# Tuning an antibody interface on a LexA-type DNA-binding domain

The target is the LexA repressor DNA-binding domain-containing protein from Halobacteriovorax sp.

Target sequence: MLSIYQEERLKEKKTYPKMREIGVFIRKFSREHGYAPSYRDLQDGCDISSTSVVQFYLNKMRGEGLLFYANGVSRTVRLTDDGKRIFNV

Starting antibody Fv, heavy and light variable domains, with residues numbered sequentially along each chain: VH: QVQLVQSGAEVKKPGASVKVSCKASGYTFTTSSVHWVRQAPGQGLEWIGKIILRSGGTHFNQKFEDRATLTVDRSTSTVYMELSSLRSEDTAVYYCAKGKNVFRFYWGQGTTVTVSS VL: DIQMTQSPSSLSASVGDRVTITCRTSGNIYKDLAWYQQKPGKAPKLLIYNANNLEDAVPSRFSGSGSGTDYTLTISSLQPEDFATYYCQHHGVYYLTFGGGTKVEIK

A model of the two together, with the target as the first chain:
Amino acid sequence: MLSIYQEERLKEKKTYPKMREIGVFIRKFSREHGYAPSYRDLQDGCDISSTSVVQFYLNKMRGEGLLFYANGVSRTVRLTDDGKRIFNV
Amino acid sequence: QVQLVQSGAEVKKPGASVKVSCKASGYTFTTSSVHWVRQAPGQGLEWIGKIILRSGGTHFNQKFEDRATLTVDRSTSTVYMELSSLRSEDTAVYYCAKGKNVFRFYWGQGTTVTVSS
Amino acid sequence: DIQMTQSPSSLSASVGDRVTITCRTSGNIYKDLAWYQQKPGKAPKLLIYNANNLEDAVPSRFSGSGSGTDYTLTISSLQPEDFATYYCQHHGVYYLTFGGGTKVEIK
């Protein structure tokens, strides 16, 4: 569980606005489809220029405790409870 | 800041086609989607479809799927909506709306299409 | 796809009245709902996103609430400039859908 200080530091990052967009989209996609979005789904849904940039954000969000996914396995991304709470989803 | 400027008003006869343009002013037009929404006189807002600007992929309201075509010209930052086999009930104001983020849109000014004999 | 039922279809109210407009959805949309104001001859103007977030420069007399399948737009003290039609809107992954609209008329 993220501390108040960790959450505040996270929200000050330049990357946070896009992380929030990605988190919101992951949740919406999963609810509508019953399965997780692919990297291409994230690229198209979140206005991301390449799958390399998708990978960058997902790695960063996992490192912050906001989501998890299995390395090398498609459609496994899921928000943590912290991710759901912080993104209000 | 993105502005969306739509083509001018159109008057068409039943059975014809109309092609409405939506031009974005701004530097980043390679990502996001553009939606098309219409409003008949005295009626509510009705979603027609969307085009994904990166791929050209489209999704439509089933009602319009057989008559509507969405295309993009990336060199001019312009999206086109074409509606064929026009009927009088297609008389409406047609809006384009470009995603700003997952929450918000930029809206065009609207294009009036009138279908009458 | 989610279907949206907006009520009432119209209402008349006096300046200073509290006005409440509701939007009911065919399935849980998890607060992924926006409220728009539209005046004659104009494009829709965003008021509220994510059910309860006020858009910048929108007067604080507008507020949104709700969750699950039931959502509400409230105007705490109706002003003459609030004469307009109001729409709820859900943004699905690949689609948009709108409520039928509520026309607010000033008595």

Every structure and every binding outcome described here is computed; none has been measured.

## Light Y30V/V93I

This variant replaces two light-chain residues, Y30 in CDR-L1 and V93 in CDR-L3, with V and I. It ranks lower than the starting design in predicted binding, so the starting design remains the working design.

In the working design, light Y30 lies against the target's R31. Light V93 is more buried: it packs among the target's F25, K28, F29, E32 and H33, and its backbone hydrogen-bonds to E32. The variant's modelled pose is too uncertain to show what V30 and I93 touch. A plausible reason is that I, slightly larger than V, fits less easily into a crowded site, but the two mutations cannot be separated.

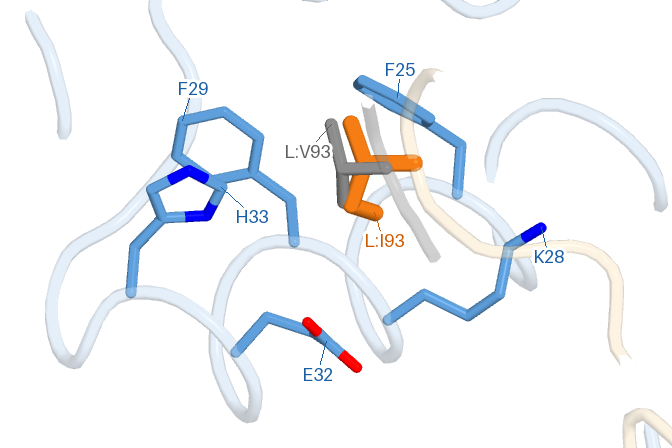
Light V93I, with the old side chain in gray, the new one in orange and the target's F25, K28, F29, E32 and H33 in blue. Dashes in these pictures mark polar contacts in a single prediction; some don't hold up in repeat predictions, and the text doesn't count them.

## Heavy F103Y with light Y94A

Here heavy F103, in CDR-H3, becomes Y, and light Y94, in CDR-L3, becomes A. The calculation strongly disfavors the pair, and neither mutation is kept.

Heavy F103 packs on the target's R20 and V24, while light Y94 packs on H33. What replaces those contacts is unknown, because the variant has no reliable predicted pose. Y keeps the aromatic ring of F but adds a polar hydroxyl, which may suit the contact with V24 poorly. The light-chain change removes a whole ring, so the large drop cannot be assigned to either position.

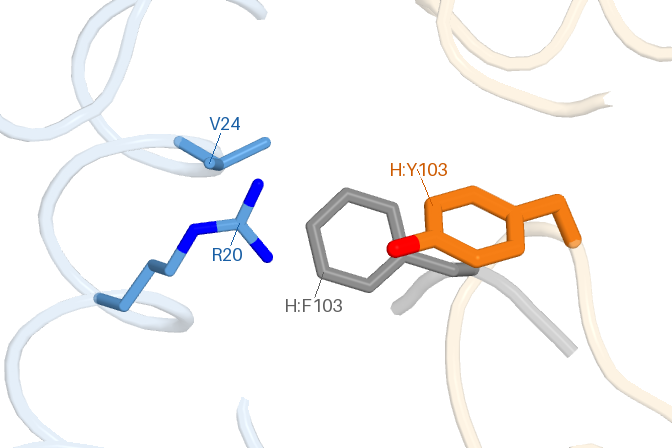
Heavy F103Y, laid onto the earlier design's pose, beside the target's R20 and V24.

## Heavy T31S/G99R

Two heavy-chain loops change at once: T31 in CDR-H1 becomes S, and G99 in CDR-H3 becomes R. The variant is inferior by the score, and the working design stands.

Heavy T31 packs on the target's D47, and S would keep the hydroxyl but lose a methyl group. Heavy G99 has no lasting contact with the target. An R there might be expected to find the acidic D47, yet no dependable pose shows that it does. The bulk of R at a position that had no side chain is a possible cause, though T31S may contribute.

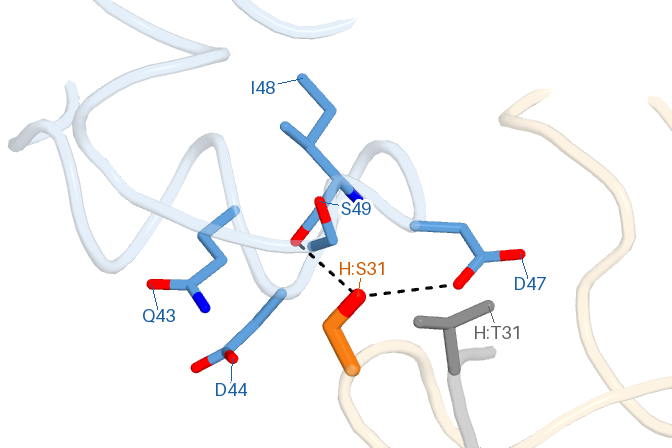
Heavy T31S, with the target's Q43, D44, D47, I48 and S49.

## Heavy R54H with light Y95E

Heavy R54, in CDR-H2, becomes H, and light Y95, in CDR-L3, becomes E. Predicted binding is greatly reduced, and both mutations are dropped.

Heavy R54 forms a salt bridge with the target's D44, although it also sits close to the like-charged R40. Light Y95 makes only marginal contact with the target's E32. The new contacts cannot be read with confidence, but the charges offer a reason: H is usually neutral or only partly charged, so it is a weaker partner for D44, and E brings a negative charge towards the negative E32. Which change costs more remains open.

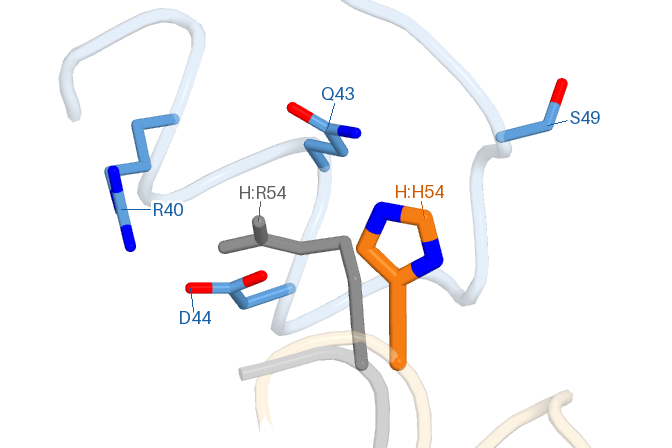
Heavy R54H, laid onto the earlier design's pose, near the target's R40, Q43, D44 and S49.

## Light G92S

This variant carries a single mutation in CDR-L3, G92 to S. Its predicted binding is essentially unchanged, and the working design is not replaced.

Light G92 only grazes the target's K28 and E32. S adds a small polar side chain, and the model shows a hydrogen bond to E32. Nearby, light Y94 also gains a hydrogen bond to H33. Two extra polar contacts without a better rank are a useful caution: a new hydrogen bond may do little more than repay the cost of taking polar groups out of water.

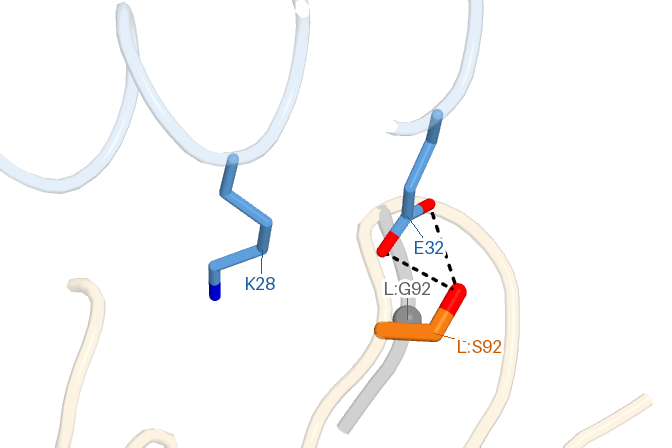
Light G92S, with the target's K28 and E32.

## Light H90K/G92K

Two residues of CDR-L3, H90 and G92, both become K. The calculation ranks this variant far lower, and neither K is carried forward.

Light H90 lightly touches the target's E32, and light G92 lies near both E32 and K28. Opposite charge might suggest that K would pair well with E32, but the predicted pose is too uncertain to confirm any such pairing. One possible cost is repulsion between the added positive charges and the target's K28. The pair does not show which K is more harmful.

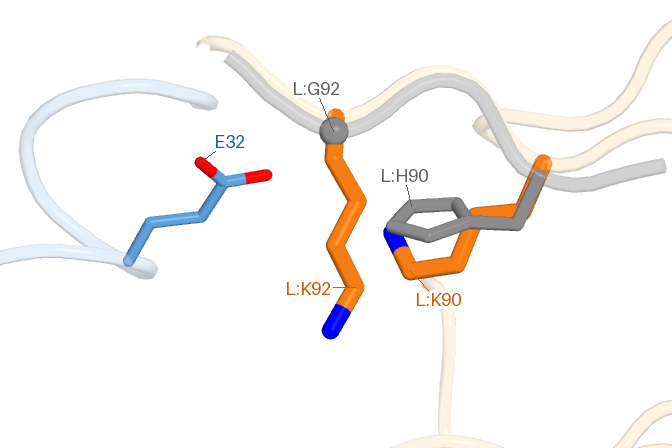
Light H90K and G92K, with the target's E32.

## Heavy V102W with light D32L

Heavy V102, in CDR-H3, becomes W, and light D32, in CDR-L1, becomes L. The variant is predicted to destabilize the complex by a large margin, so the working design is retained.

Heavy V102 packs on the target's E21, and W would put a much larger aromatic side chain there. Light D32 forms a salt bridge with the target's K28, which L cannot do. No trustworthy pose shows how the complex would adjust. Losing that charge pair is a sound candidate for part of the penalty, but the bulk of W is changed at the same time.

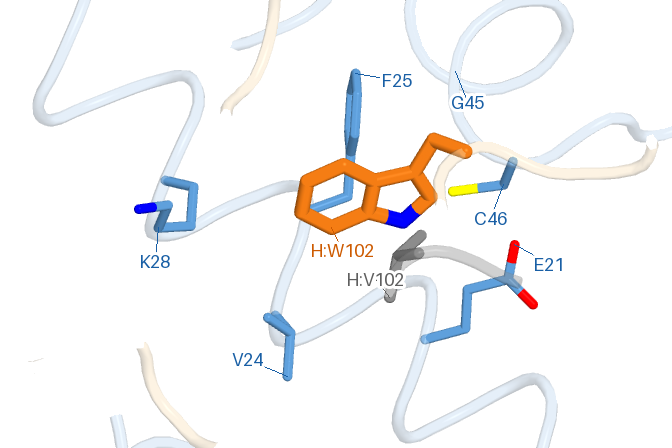
Heavy V102W, with the target's E21, V24, F25, K28, G45 and C46.

## Heavy R54K with light Y30R

Heavy R54 becomes K, and light Y30 becomes R. The pair is disfavored by the calculation, and the working design keeps R54 and Y30.

K retains the positive charge that heavy R54 directs at the target's D44, so this is a gentler change than H. Light Y30R is less conservative: it exchanges an aromatic ring resting on the target's R31 for a second positive charge. Repulsion between the two R residues may explain the result, but without a confident pose K54 cannot be cleared of blame.

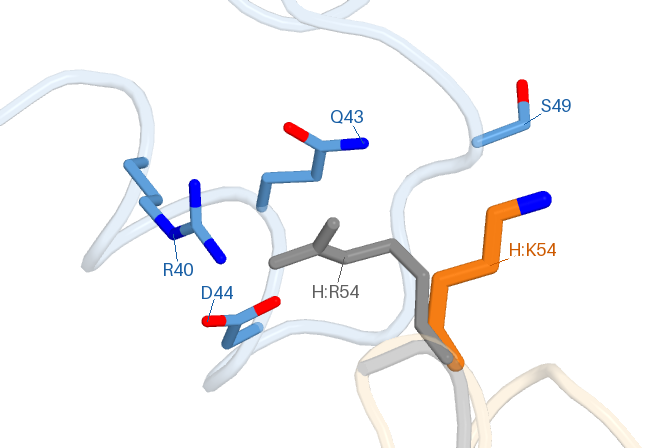
Heavy R54K, laid onto the earlier design's pose, near the target's R40, Q43, D44 and S49.

## Heavy S32G with light N53D

Heavy S32, in CDR-H1, becomes G, and light N53, in CDR-L2, becomes D. Predicted binding is greatly improved, and this variant becomes the working design with both mutations in place.

Heavy S32 previously made slight contact with the target's D47; G32 now hydrogen-bonds to D47 through its backbone. Light N53 had no steady target contact, whereas D53 forms a salt bridge with R20. Heavy K98, itself unchanged, gains a salt bridge with D47. The new pairings of opposite charges plausibly drive the gain, though the shares of S32G and N53D are not isolated.

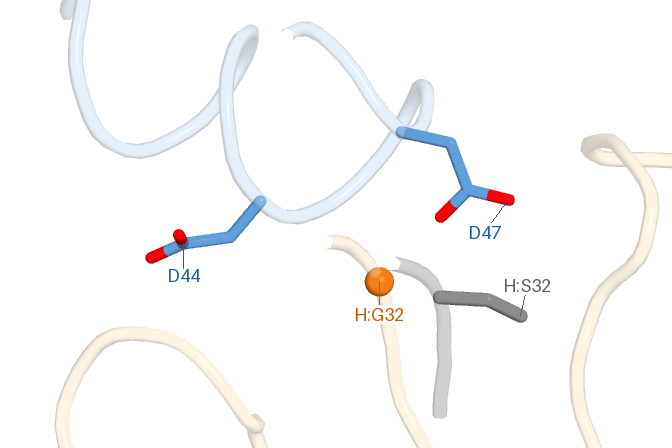
Heavy S32G, with the target's D44 and D47.

## Light V93H

A single mutation turns light V93 into H. It is strongly disfavored by the calculation, and V93 stays.

Light V93 still packs on the target's F25, K28, F29, E32 and H33, with its backbone hydrogen-bonded to E32. The pose with H93 is not reliable enough to read. H is larger and more polar than V, so it is likely a poor match for a site lined partly by F25 and F29. Because nothing else changes, the loss belongs to this position.

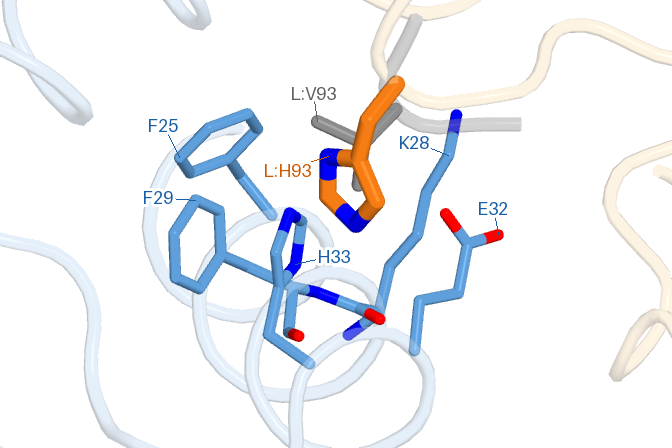
Light V93H, with the target's F25, K28, F29, E32 and H33.

## Light G92S on the current working design

The G92 to S mutation returns, now alongside heavy G32 and light D53. Predicted binding again stays level, and G92 is kept.

The contacts repeat as well: S92 hydrogen-bonds to the target's E32, and light Y94 gains a hydrogen bond to H33. The neutral result therefore holds in both backgrounds, which suggests that this spot tolerates a small polar side chain without profiting from it.

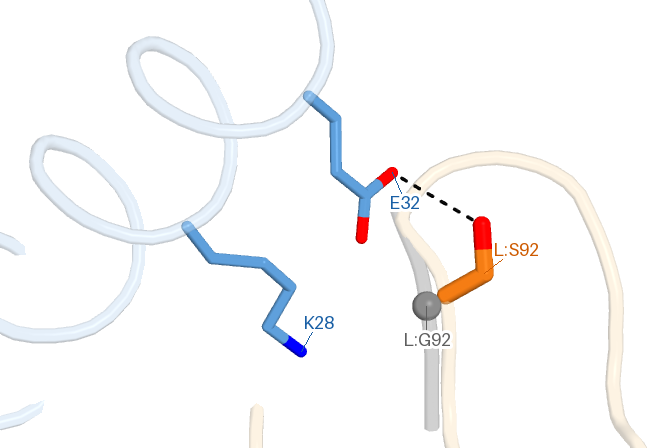
Light G92S in the newer background, with the target's K28 and E32.

## Heavy G99T

Heavy G99, in CDR-H3, becomes T. The variant is superior by the score, and T99 joins the working design.

Heavy G99 barely reached the target's D47, while T99 hydrogen-bonds to it. The backbone hydrogen bond from heavy G32 to D47 is lost in the same model, so one contact with D47 replaces another. The gain may come from T offering a polar side chain to an acidic residue while staying small. As a lone mutation, it earns the credit itself.

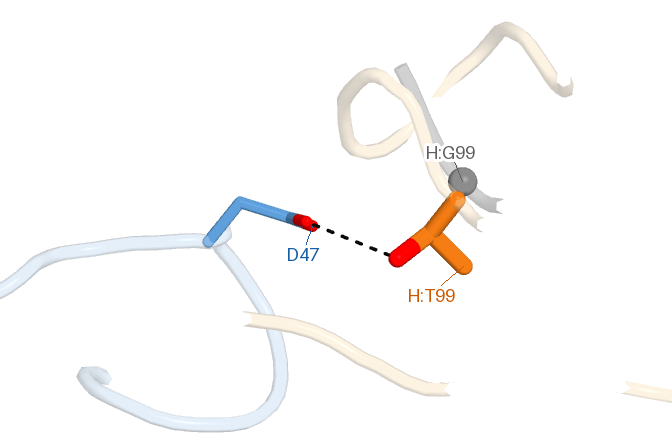
Heavy G99T, with the target's D47.

## Light Y30A/Y94N

Light Y30 becomes A, and light Y94 becomes N. Together they rank higher in predicted binding, and both enter the working design.

This result is less intuitive. Light Y30 packed on the target's R31 and hydrogen-bonded to it; A30 keeps only the packing. Light Y94 packed on H33, and N94 has no steady target contact. In return, light D32 now packs on K28, which it already meets through a salt bridge. The contacts do not clearly explain why losing two large side chains helps, and the pair leaves their separate effects unknown.

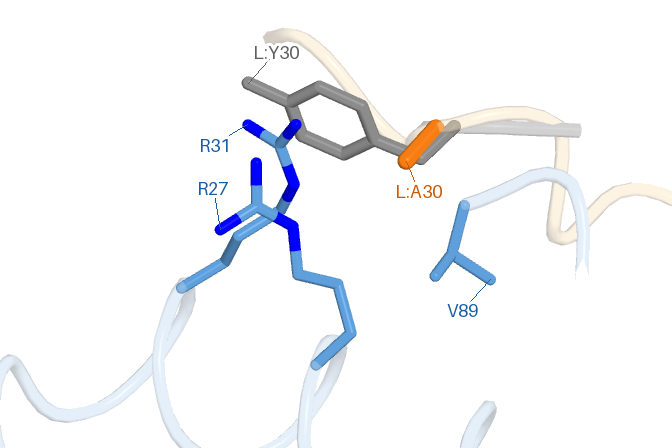
Light Y30A, with the target's R27, R31 and V89.

## Heavy I52P with light N52V

Heavy I52, in CDR-H2, becomes P, and light N52, in CDR-L2, becomes V. The variant ranks lower by prediction, and neither mutation is adopted.

Heavy I52 packs on the target's D44, and P52 loses that contact. Light N52 only brushes N88, and V52 no longer does so steadily. The lost packing at heavy 52 is the more substantial change and may account for the drop, but light N52V is not excluded.

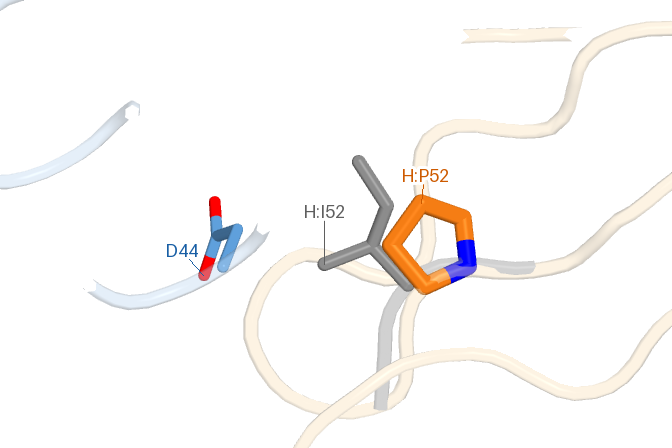
Heavy I52P, with the target's D44.

## Heavy I52T

The same heavy position is tried alone, with I52 becoming T. Predicted binding is about the same, and I52 is retained.

T52 still packs on the target's D44. T is smaller and more polar than I, yet the contact survives, which may be why the rank barely moves.

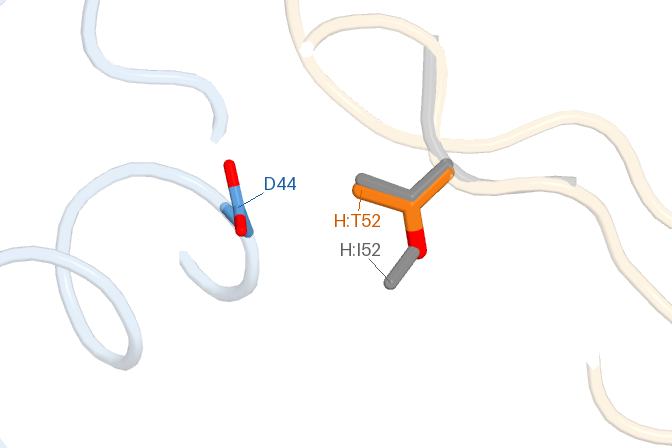
Heavy I52T, with the target's D44.

## Light N28Y/Y49F

Light N28, in CDR-L1, becomes Y, and light Y49, a framework residue, becomes F. The pair is inferior by the score, and the working design is unchanged.

Light Y28 touches the target's R31 as lightly as N28 did, so the larger ring gains little. F49 loses the slight contact that Y49 made with R20. Elsewhere, heavy F103 no longer packs on R20 and light K31 loses its hydrogen bond to N88, while heavy R54 gains packing on R40. The losses probably outweigh that gain, but the pair does not show which mutation causes them.

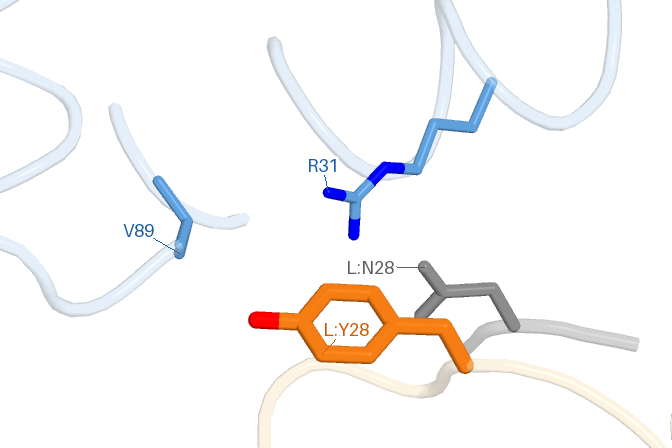
Light N28Y, with the target's R31 and V89.

## The best design

The best-ranked design overall carries heavy S32G/G99T and light Y30A/N53D/Y94N, and its predicted binding is far better than that of the starting design.

Final design, heavy and light variable domains: VH: QVQLVQSGAEVKKPGASVKVSCKASGYTFTTGSVHWVRQAPGQGLEWIGKIILRSGGTHFNQKFEDRATLTVDRSTSTVYMELSSLRSEDTAVYYCAKTKNVFRFYWGQGTTVTVSS VL: DIQMTQSPSSLSASVGDRVTITCRTSGNIAKDLAWYQQKPGKAPKLLIYNANDLEDAVPSRFSGSGSGTDYTLTISSLQPEDFATYYCQHHGVNYLTFGGGTKVEIK

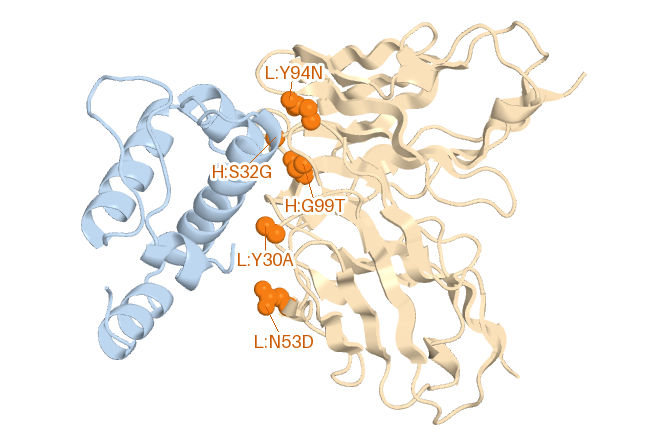
The whole final complex, with the target in pale blue, the binder in pale orange and the side chains that differ from the start as orange spheres.

## What this target wants from a binder

The predictions favor a binder that answers the target's charges one by one. Acidic D47 is met by heavy K98 and T99, and D44 by heavy R54. Basic K28 is met by light D32, and R20 by light D53. Losing or reversing such charges appears in several poorly ranked variants, though always beside a second mutation.

Between these charges, light V93 calls for a compact, nonpolar side chain: H fails there on its own, and I fares no better in a pair. Heavy F103 packs on R20, E21 and V24 in the final model, and the predictions give no reason to trade its plain aromatic ring for Y. Heavy 52 accepts I or T, both of which pack on D44, while P loses that contact and ranks lower in its pair.

Size needs care. Heavy 99 benefits from T, whereas R ranks poorly in combination. Light 92 tolerates S without gain, and K there belongs to a strongly disfavored pair. At light 30 and 94, A and N together outrank two Y residues, so more contact is not always better. The predictions favor small, well-matched side chains over added bulk, and charges placed opposite their partners rather than merely nearby.